Editing a minibinder against a general stress protein

The starting design is a helical minibinder of 80 residues that lays its third helix across its target, a general stress protein from Acetobacteraceae. All structures and outcomes described here are computed predictions, and none has been measured.

Target sequence: MPETRSDAEAKRKVWEMVKDVEVTMMVTEGGDGHLRGRPMRAVNKEFDGVLWFFASAGSAVTDETRADGRVLLAYSDPSSQNYVSISGTATVVRDQAKQKALWSEPMRVWFPGGAEDPKIELIRVECEGAEYWDSPSSTLVHAYGYLKAVTTGEPPHPGENDKVDFSKKAG

Starting design: DREREEVRREMEEILDRLRRALEEYGDRYSEKTKDLLRQQIAAVEDAIEEGVLSADEFEDILDGLKVKYMAVADKDFEAR

Structure prediction before any mutation:
């Protein structure tokens, strides 16, 4: 049976697994009916239900995100048997304050103008649900619920899932 | 054609920046990160020498480079 966790516990577990696995396949709809994925790495220093990614203006991922913001983040680490599936809504954001806050100097290879490089576009993923399998139990855990229906009109998924609000800010 | 020549030039610029990062930040990088950089530099050099890069091929190469490099380099810059 899948386990359901409290919102706070689920959010903490998701963040731990994101940090441990680091690299996700970010899956978007390519506009031609095909799903497309590429490796991406979140640049977060903390997790409040939103994951941030640096991307380049004009790249396929930014174009596809603008056309359709539905996204799946698939994290997989077979060596530890840890897997996370995160569903969410992605938006493309230009925010120099956020870019500076998330910037690290190794990024200068890709963005020689630094944190204010005009080619930078952030992808903001609002996480709306997560399912994870961790190595100690191999138990499926659902970590989202009705929050999406309140804000976006998508029908809720009643049942055994606890409600998870990835958009809550840390106090 | 012109698009492919532009892609080649951009790839060469990124390659030059990777080489400079290795030289300028080498003391900050672990040996694992430096070995990964050298492998990636060599792979990119080989791709450029094969000669025909579309914009899609360039983006694919960049996605792979970014993920592998950033996963280790950030830790080296943040480590004490």
């Amino acid at each position: 049976m899948p386990e359901t966790r409290s919102d706070a516990e689920a959010k903490r577990k998701v963040w731990e697994m994101v940090k441990d696995v680091e690299v996700t396949m970010m899956v978007t709809e390519g506009g031609d009916g095909h799903l497309r994925g590429r490796p991406m790495r979140a640049v977060n220093k903390e997790f409040d239900g939103v994951l941030w990614f640096f991307a380049s203006a004009g790249s396929a991922v930014t174009d596809e995100t603008r056309a359709d913001g539905r996204v799946l983040l698939a994290y997989s680490d077979p060596s530890s048997q840890n897997y996370v599936s995160i569903s969410g809504t992605a938006t493309v954001v230009r925010d120099q304050a956020k870019q500076k806050a998330l910037w690290s100097e190794p990024m200068r290879v890709w963005f020689p103008g630094g944190a204010e490089d005009p080619k930078i576009e952030l992808i903001r993923v609002e996480c709306e649900g997560a399912e994870y399998w961790d190595s100690p139990s191999s138990t499926l855990v659902h970590a989202y619920g009705y929050l999406k229906a309140v804000t976006t009109g998508e029908p809720p998924h009643p049942g055994e899932n606890d409600k998870v609000d990835f958009s809550k800010k840390a106090g | 054609d012109r698009e492919r020549e532009e892609v080649r030039r951009e790839m060469e610029e990124i390659l030059d920046r990777l080489r400079r990062a290795l030289e300028e930040y080498g003391d900050r990088y672990s040996e694992k990160t430096k070995d990964l950089l050298r492998q990636q530099i060599a792979a990119v050099e080989d791709a450029i020498e094969e000669g025909v890069l579309s914009a899609d091929e360039f983006e694919d190469i960049l996605d792979g480079l970014k993920v592998k490099y950033m996963a280790v380099a950030d830790k080296d810059f943040e480590a004490r």

Along that helix, binder Glu59 meets target Ser59 and Ala60, while binder Asp63 and Val67 sit around target Pro39. Binder Lys66, Tyr69, Met70, Ala73 and Phe77 face a largely nonpolar target helix running from Glu105 to Trp110. Binder Asp74 and Lys75 form salt bridges with target Arg41 and Glu22, respectively. From the binder's first helix, Ile14, Arg17 and Leu18 reach the area around target Val109 and Trp110. Each mutant carries one binder edit and is compared with its parent, the best design so far.

The first mutant is Tyr69→Ala, which removes a ring resting on target Pro106, Val109 and Trp110. In this variant, predicted recognition of the target is far poorer than in the starting design. No reliable bound arrangement emerges, probably because a methyl group cannot cover the same nonpolar surface. Tyrosine stays.

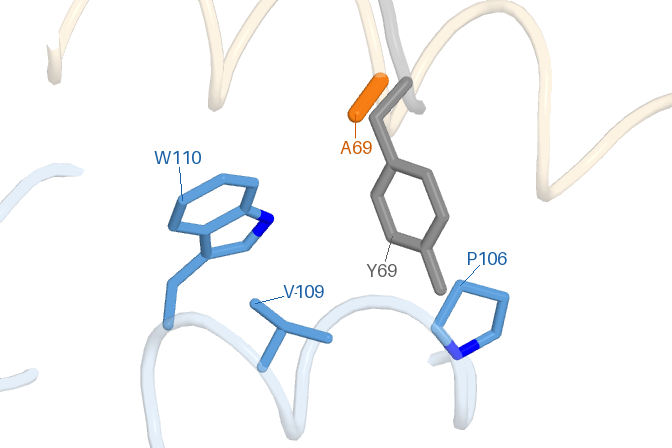
Tyr69→Ala, laid onto the earlier design's pose beside target Pro106, Val109 and Trp110, with the old side chain gray, the new one orange and target residues blue. Here and below, any dashes link polar atoms that lie close in one sampled model; some don't hold up in repeat predictions, and the text doesn't count them.

Ala73→Gln lengthens a small side chain that touches target Pro106. The bottom line is much poorer predicted binding, and the edit is dropped. The binder cannot be placed with confidence, which suggests that glutamine does not fit where the two helices approach each other.

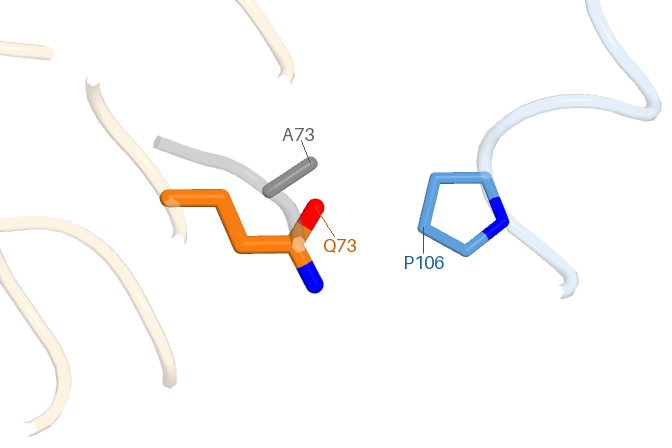
Ala73→Gln beside target Pro106.

Leu65→Ala shortens a third-helix residue that has no consistent contact with the target. Predicted affinity is roughly retained. Alanine makes no lasting contact either, so the interface seems to lose little. With nothing gained, leucine stays.

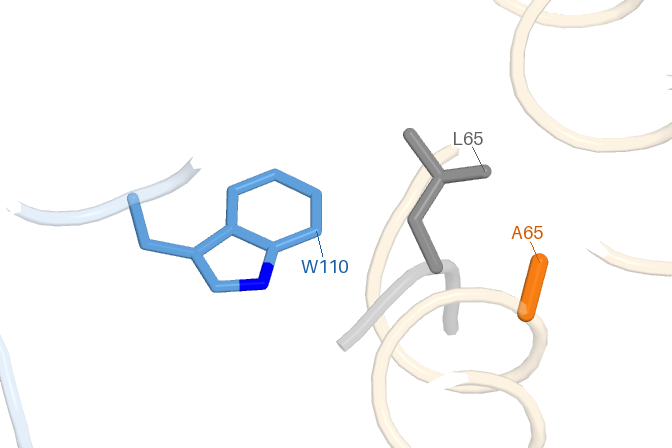
Leu65→Ala near target Trp110.

Leu65→Pro puts proline at the same noncontacting position. Swapping it in is expected to leave an about equally good binder. Proline stays clear of the target, while binder Tyr69 loses touch with target Val109 and Trp110. Proline also tends to distort helices, so this tolerance is hard to explain. The edit is not kept.

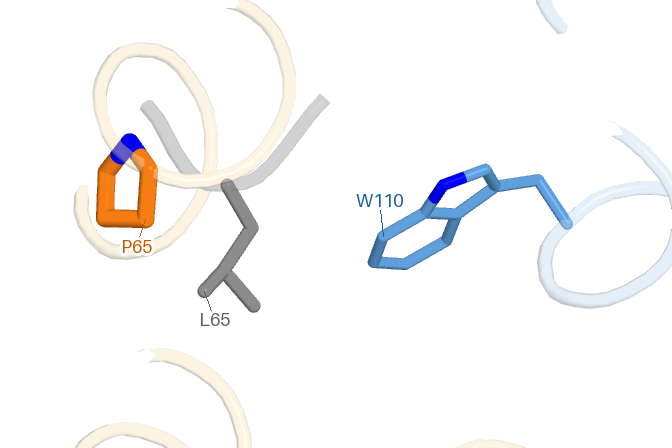
Leu65→Pro near target Trp110.

Ala73→Leu replaces the methyl group against target Pro106 with a larger nonpolar side chain. The prediction is that this weakens binding, so alanine remains. Leucine finds no stable contact, and binder Asp63 comes away from target Pro39. Since polar and nonpolar replacements both do worse, size is the likely problem.

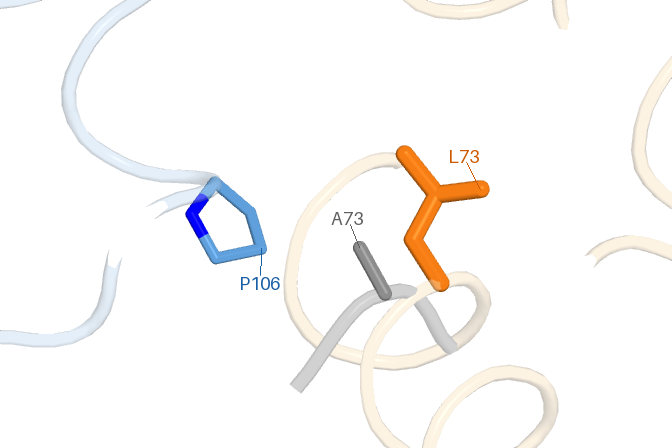
Ala73→Leu beside target Pro106.

Ile14→Leu shifts the branch point of a first-helix side chain lying against target Trp110. When it is modeled, the stability of the complex is essentially unaffected. Leucine touches the same tryptophan, so either shape appears to serve. Isoleucine is retained.

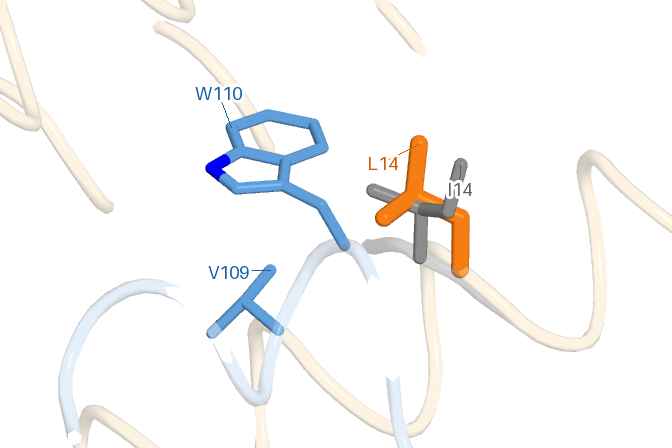
Ile14→Leu with target Val109 and Trp110.

Ala43→Glu adds a negative charge to the binder's second helix, at a position without persistent target contact. In this mutant, predicted recognition of the target is greatly improved, and it becomes the best design so far. The glutamate does not engage the target either, so contacts do not explain the gain. An effect on the binder's own fold or charge balance is possible.

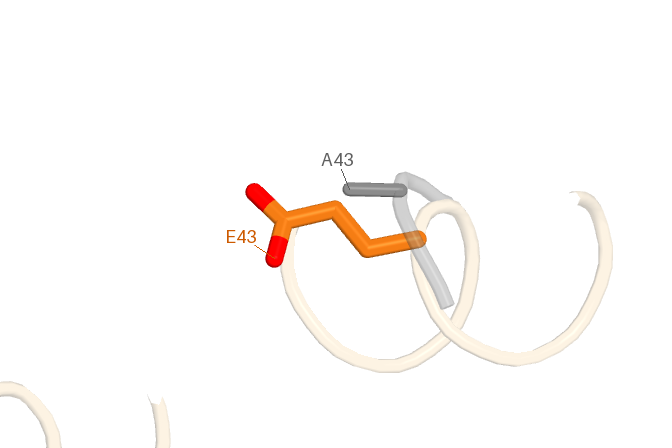
Ala43→Glu, with no target residue close enough to be drawn.

With Glu43 carried forward, Tyr69→Ala again removes the ring from target Pro106, Val109 and Trp110. The result is far poorer computed binding, and the edit is discarded. Alanine makes no sustained contact, and binder Glu59 no longer rests against target Ser59. The ring seems to be an anchor in both backgrounds.

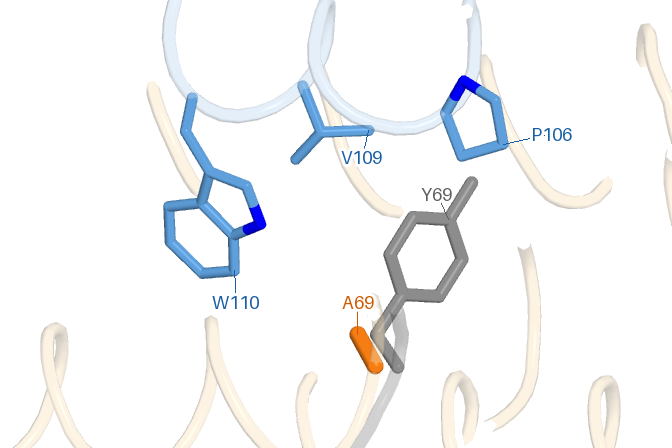
Tyr69→Ala with target Pro106, Val109 and Trp110.

Tyr69→Phe takes only the hydroxyl off the ring covering those three target residues. Predicted affinity is improved, making this mutant the best design so far. Phenylalanine keeps all three contacts. The ring probably does the useful work, whereas a hydroxyl can be costly to draw out of water beside a nonpolar patch. Glu43 and Phe69 both go forward.

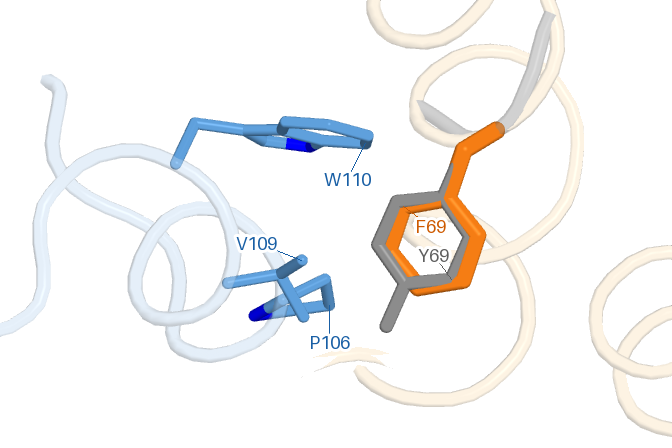
Tyr69→Phe against target Pro106, Val109 and Trp110.

Lys66→Met neutralizes a side chain that, in the current design, lies along target Trp110 and hydrogen bonds to target Ser56. The swap is predicted to leave a weaker binder and is not adopted. Methionine touches target Trp110 and Phe111, but the hydrogen bond is gone, and binder Asp63 loses target Arg38 and Pro39. The added nonpolar contact apparently does not repay these losses.

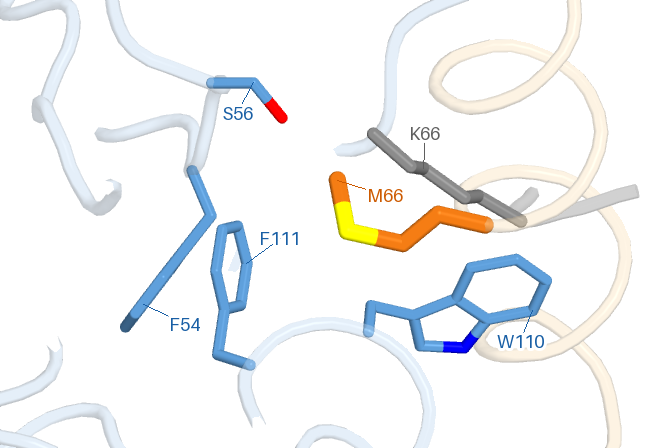
Lys66→Met among target Phe54, Ser56, Trp110 and Phe111.

Phe77→Leu changes a ring near the binder's end that leans on target Glu105 and Pro106. The expectation from modeling is that binding stays about the same. Leucine holds on to the proline alone, suggesting that the glutamate contact adds little. Phenylalanine stays.

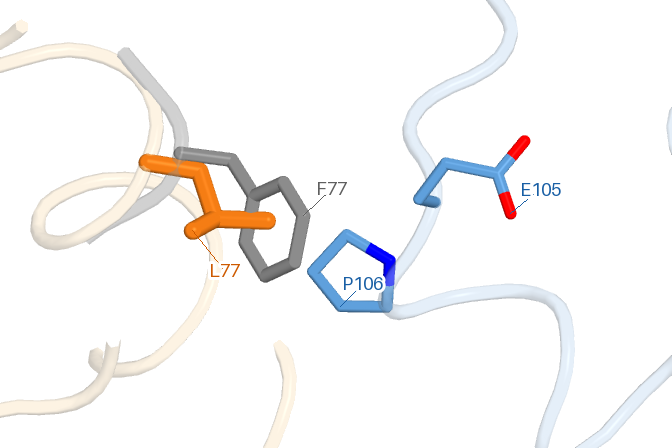
Phe77→Leu beside target Glu105 and Pro106.

Met70→Phe introduces a rigid ring where a flexible chain now nestles among target Pro106, Met107 and Trp110. In the model, the complex is strongly destabilized, so methionine is kept. The ring reaches target Met107 and Trp110 but misses Pro106, and binder Phe69 parts from target Trp110. New contacts elsewhere, including a salt bridge from binder Asp60 to target Arg36, hint that the bulk shifts the binder out of its preferred fit.

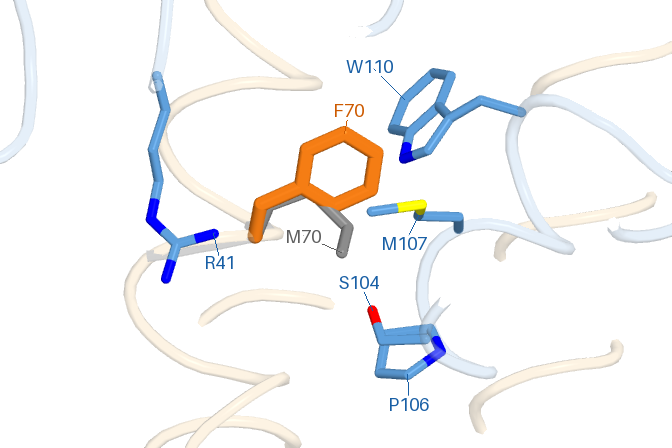
Met70→Phe among target Arg41, Ser104, Pro106, Met107 and Trp110.

Leu18→Tyr enlarges a first-helix residue touching target Val109. Predicted recognition is poorer in this mutant than in the best design so far, and it is set aside. Tyrosine adds a contact with target Trp110, but binder Leu65, Lys66 and Phe69 lose their links to target Trp110, Ser56 and Val109, respectively. The new ring may be crowding its neighbors.

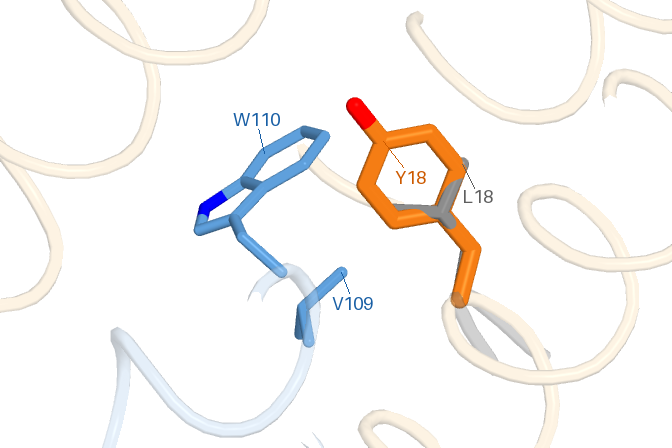
Leu18→Tyr with target Val109 and Trp110.

Asp74→Leu removes a carboxylate that forms a salt bridge with target Arg41 and a hydrogen bond with target Ser104. The bottom line here is much poorer predicted binding, and aspartate stays. Leucine settles on target Pro106 and Met107 instead, while binder Met70 loses target Pro106 and Trp110. Nonpolar contact seems a poor substitute for these well-matched polar partners.

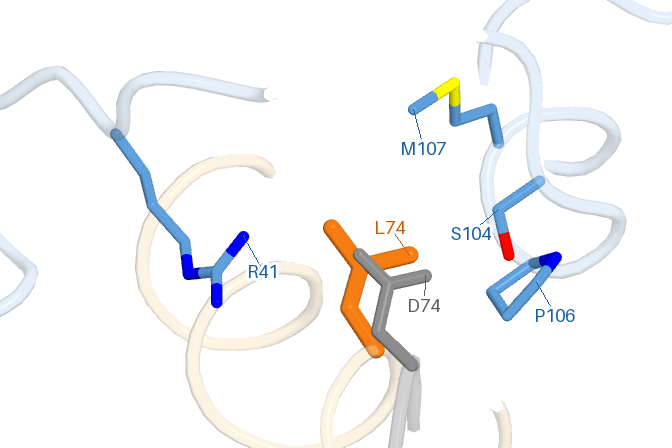
Asp74→Leu with target Arg41, Ser104, Pro106 and Met107.

Ala73→Thr modestly enlarges the side chain facing target Pro106. Computed affinity is sharply diminished, and the edit is rejected. Threonine still touches the proline, but binder Lys66 loses its hydrogen bond to target Ser56. Limited room would account for all three replacements here, and threonine's low preference for helices may add to the cost.

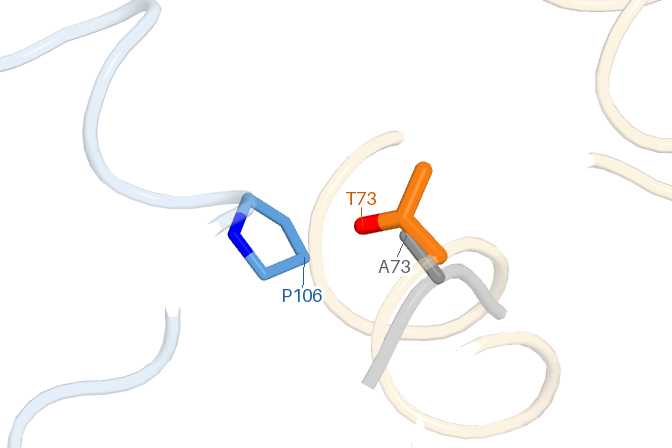
Ala73→Thr beside target Pro106.

Lys66→Leu puts a branched hydrocarbon in place of the lysine spanning target Trp110 and Ser56. This swap is expected to leave a far weaker binder, so lysine remains. Leucine keeps the tryptophan contact but cannot make the hydrogen bond. Binder Asp63 again leaves target Arg38 and Pro39, and binder Leu65 leaves target Trp110. A shorter, wholly nonpolar chain appears to seat this part of the helix poorly.

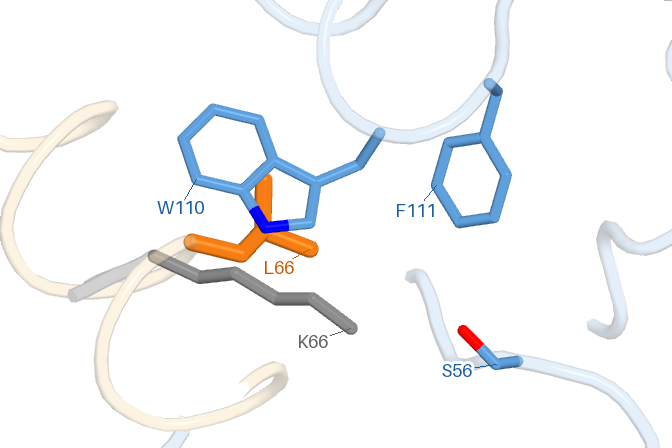
Lys66→Leu with target Ser56, Trp110 and Phe111.

Val67→Trp places a large ring system where valine meets target Val23, Pro39 and Met40. The prediction is that it weakens binding, and valine is retained. Tryptophan keeps the latter two contacts and reaches target Arg41 and Phe54, but gives up Val23. The bond from binder Lys66 to target Ser56 also disappears, so the wider reach probably comes at the expense of fit.

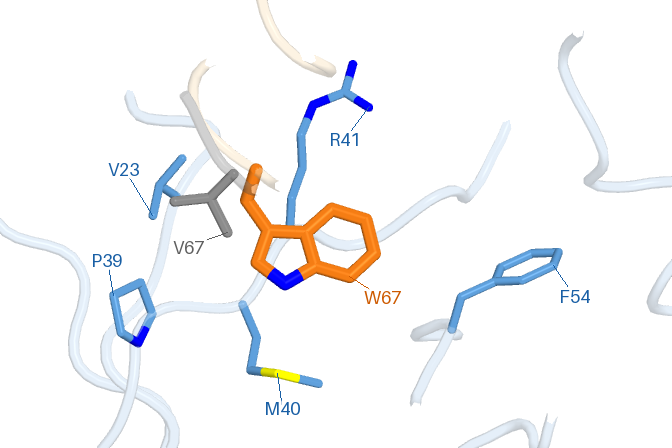
Val67→Trp among target Val23, Pro39, Met40, Arg41 and Phe54.

Lys66→Tyr substitutes a hydroxyl-tipped ring for the lysine contacting target Ser56 and Trp110. When this edit is modeled, the complex is about as stable as before, and it is not carried forward. Tyrosine touches target Trp110 without bonding to Ser56, and several nearby contacts rearrange, so neither that bond nor the charge seems essential. Unlike methionine and leucine, it preserves the contacts of binder Asp63, perhaps because a long side chain with a polar tip suits this site.

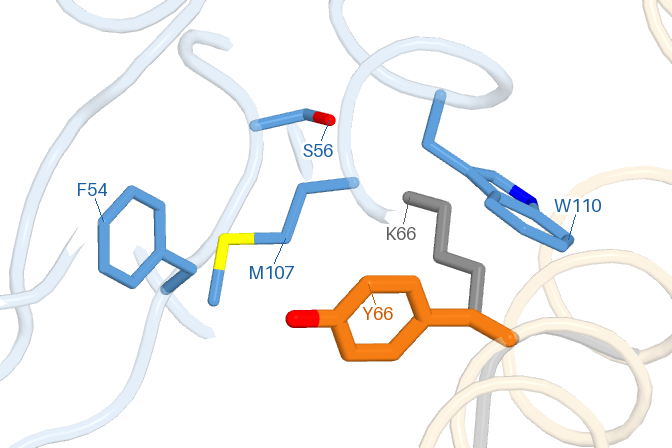
Lys66→Tyr among target Phe54, Ser56, Met107 and Trp110.

The best design overall is Ala43→Glu + Tyr69→Phe. It is predicted to bind far better than the starting design, and its interface is modeled with confidence.

Final design: DREREEVRREMEEILDRLRRALEEYGDRYSEKTKDLLRQQIAEVEDAIEEGVLSADEFEDILDGLKVKFMAVADKDFEAR

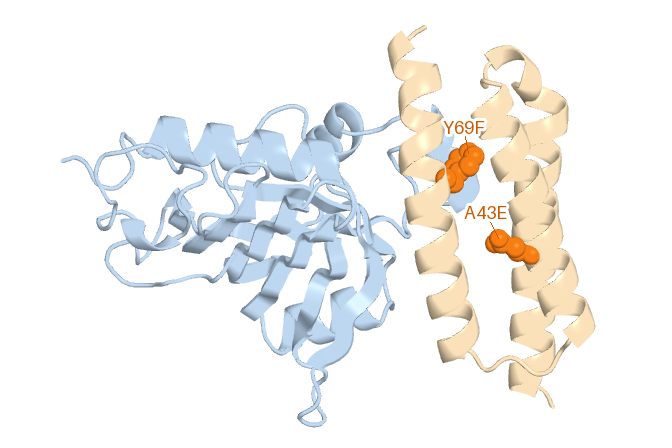
The final complex, with the target pale blue, the binder pale orange and the side chains from Ala43→Glu + Tyr69→Phe as orange spheres.

For this target, the predictions favor a binder that closely covers the nonpolar surface of target Pro106, Met107, Val109 and Trp110. That calls for an aromatic ring at binder position 69, preferably phenylalanine, a flexible methionine at 70 and a small alanine at 73. Around this core, they favor a compact valine at 67, a long, polar-tipped lysine or tyrosine at 66, and aspartate at 74 to pair with target Arg41 and Ser104. Glutamate at binder position 43 also helps, for reasons the contacts do not reveal.

Leucine is tolerated at binder positions 14 and 77. Position 65 accepts change in the starting design, although its leucine touches target Trp110 in the final one. The predictions argue against stripping the ring from binder position 69, enlarging 73, putting purely nonpolar side chains at 66 or 74, and forcing bulky rings into 18, 67 or 70. Several of those edits gain new contacts while disturbing existing ones, so a side chain is best judged by its effect on the whole interface.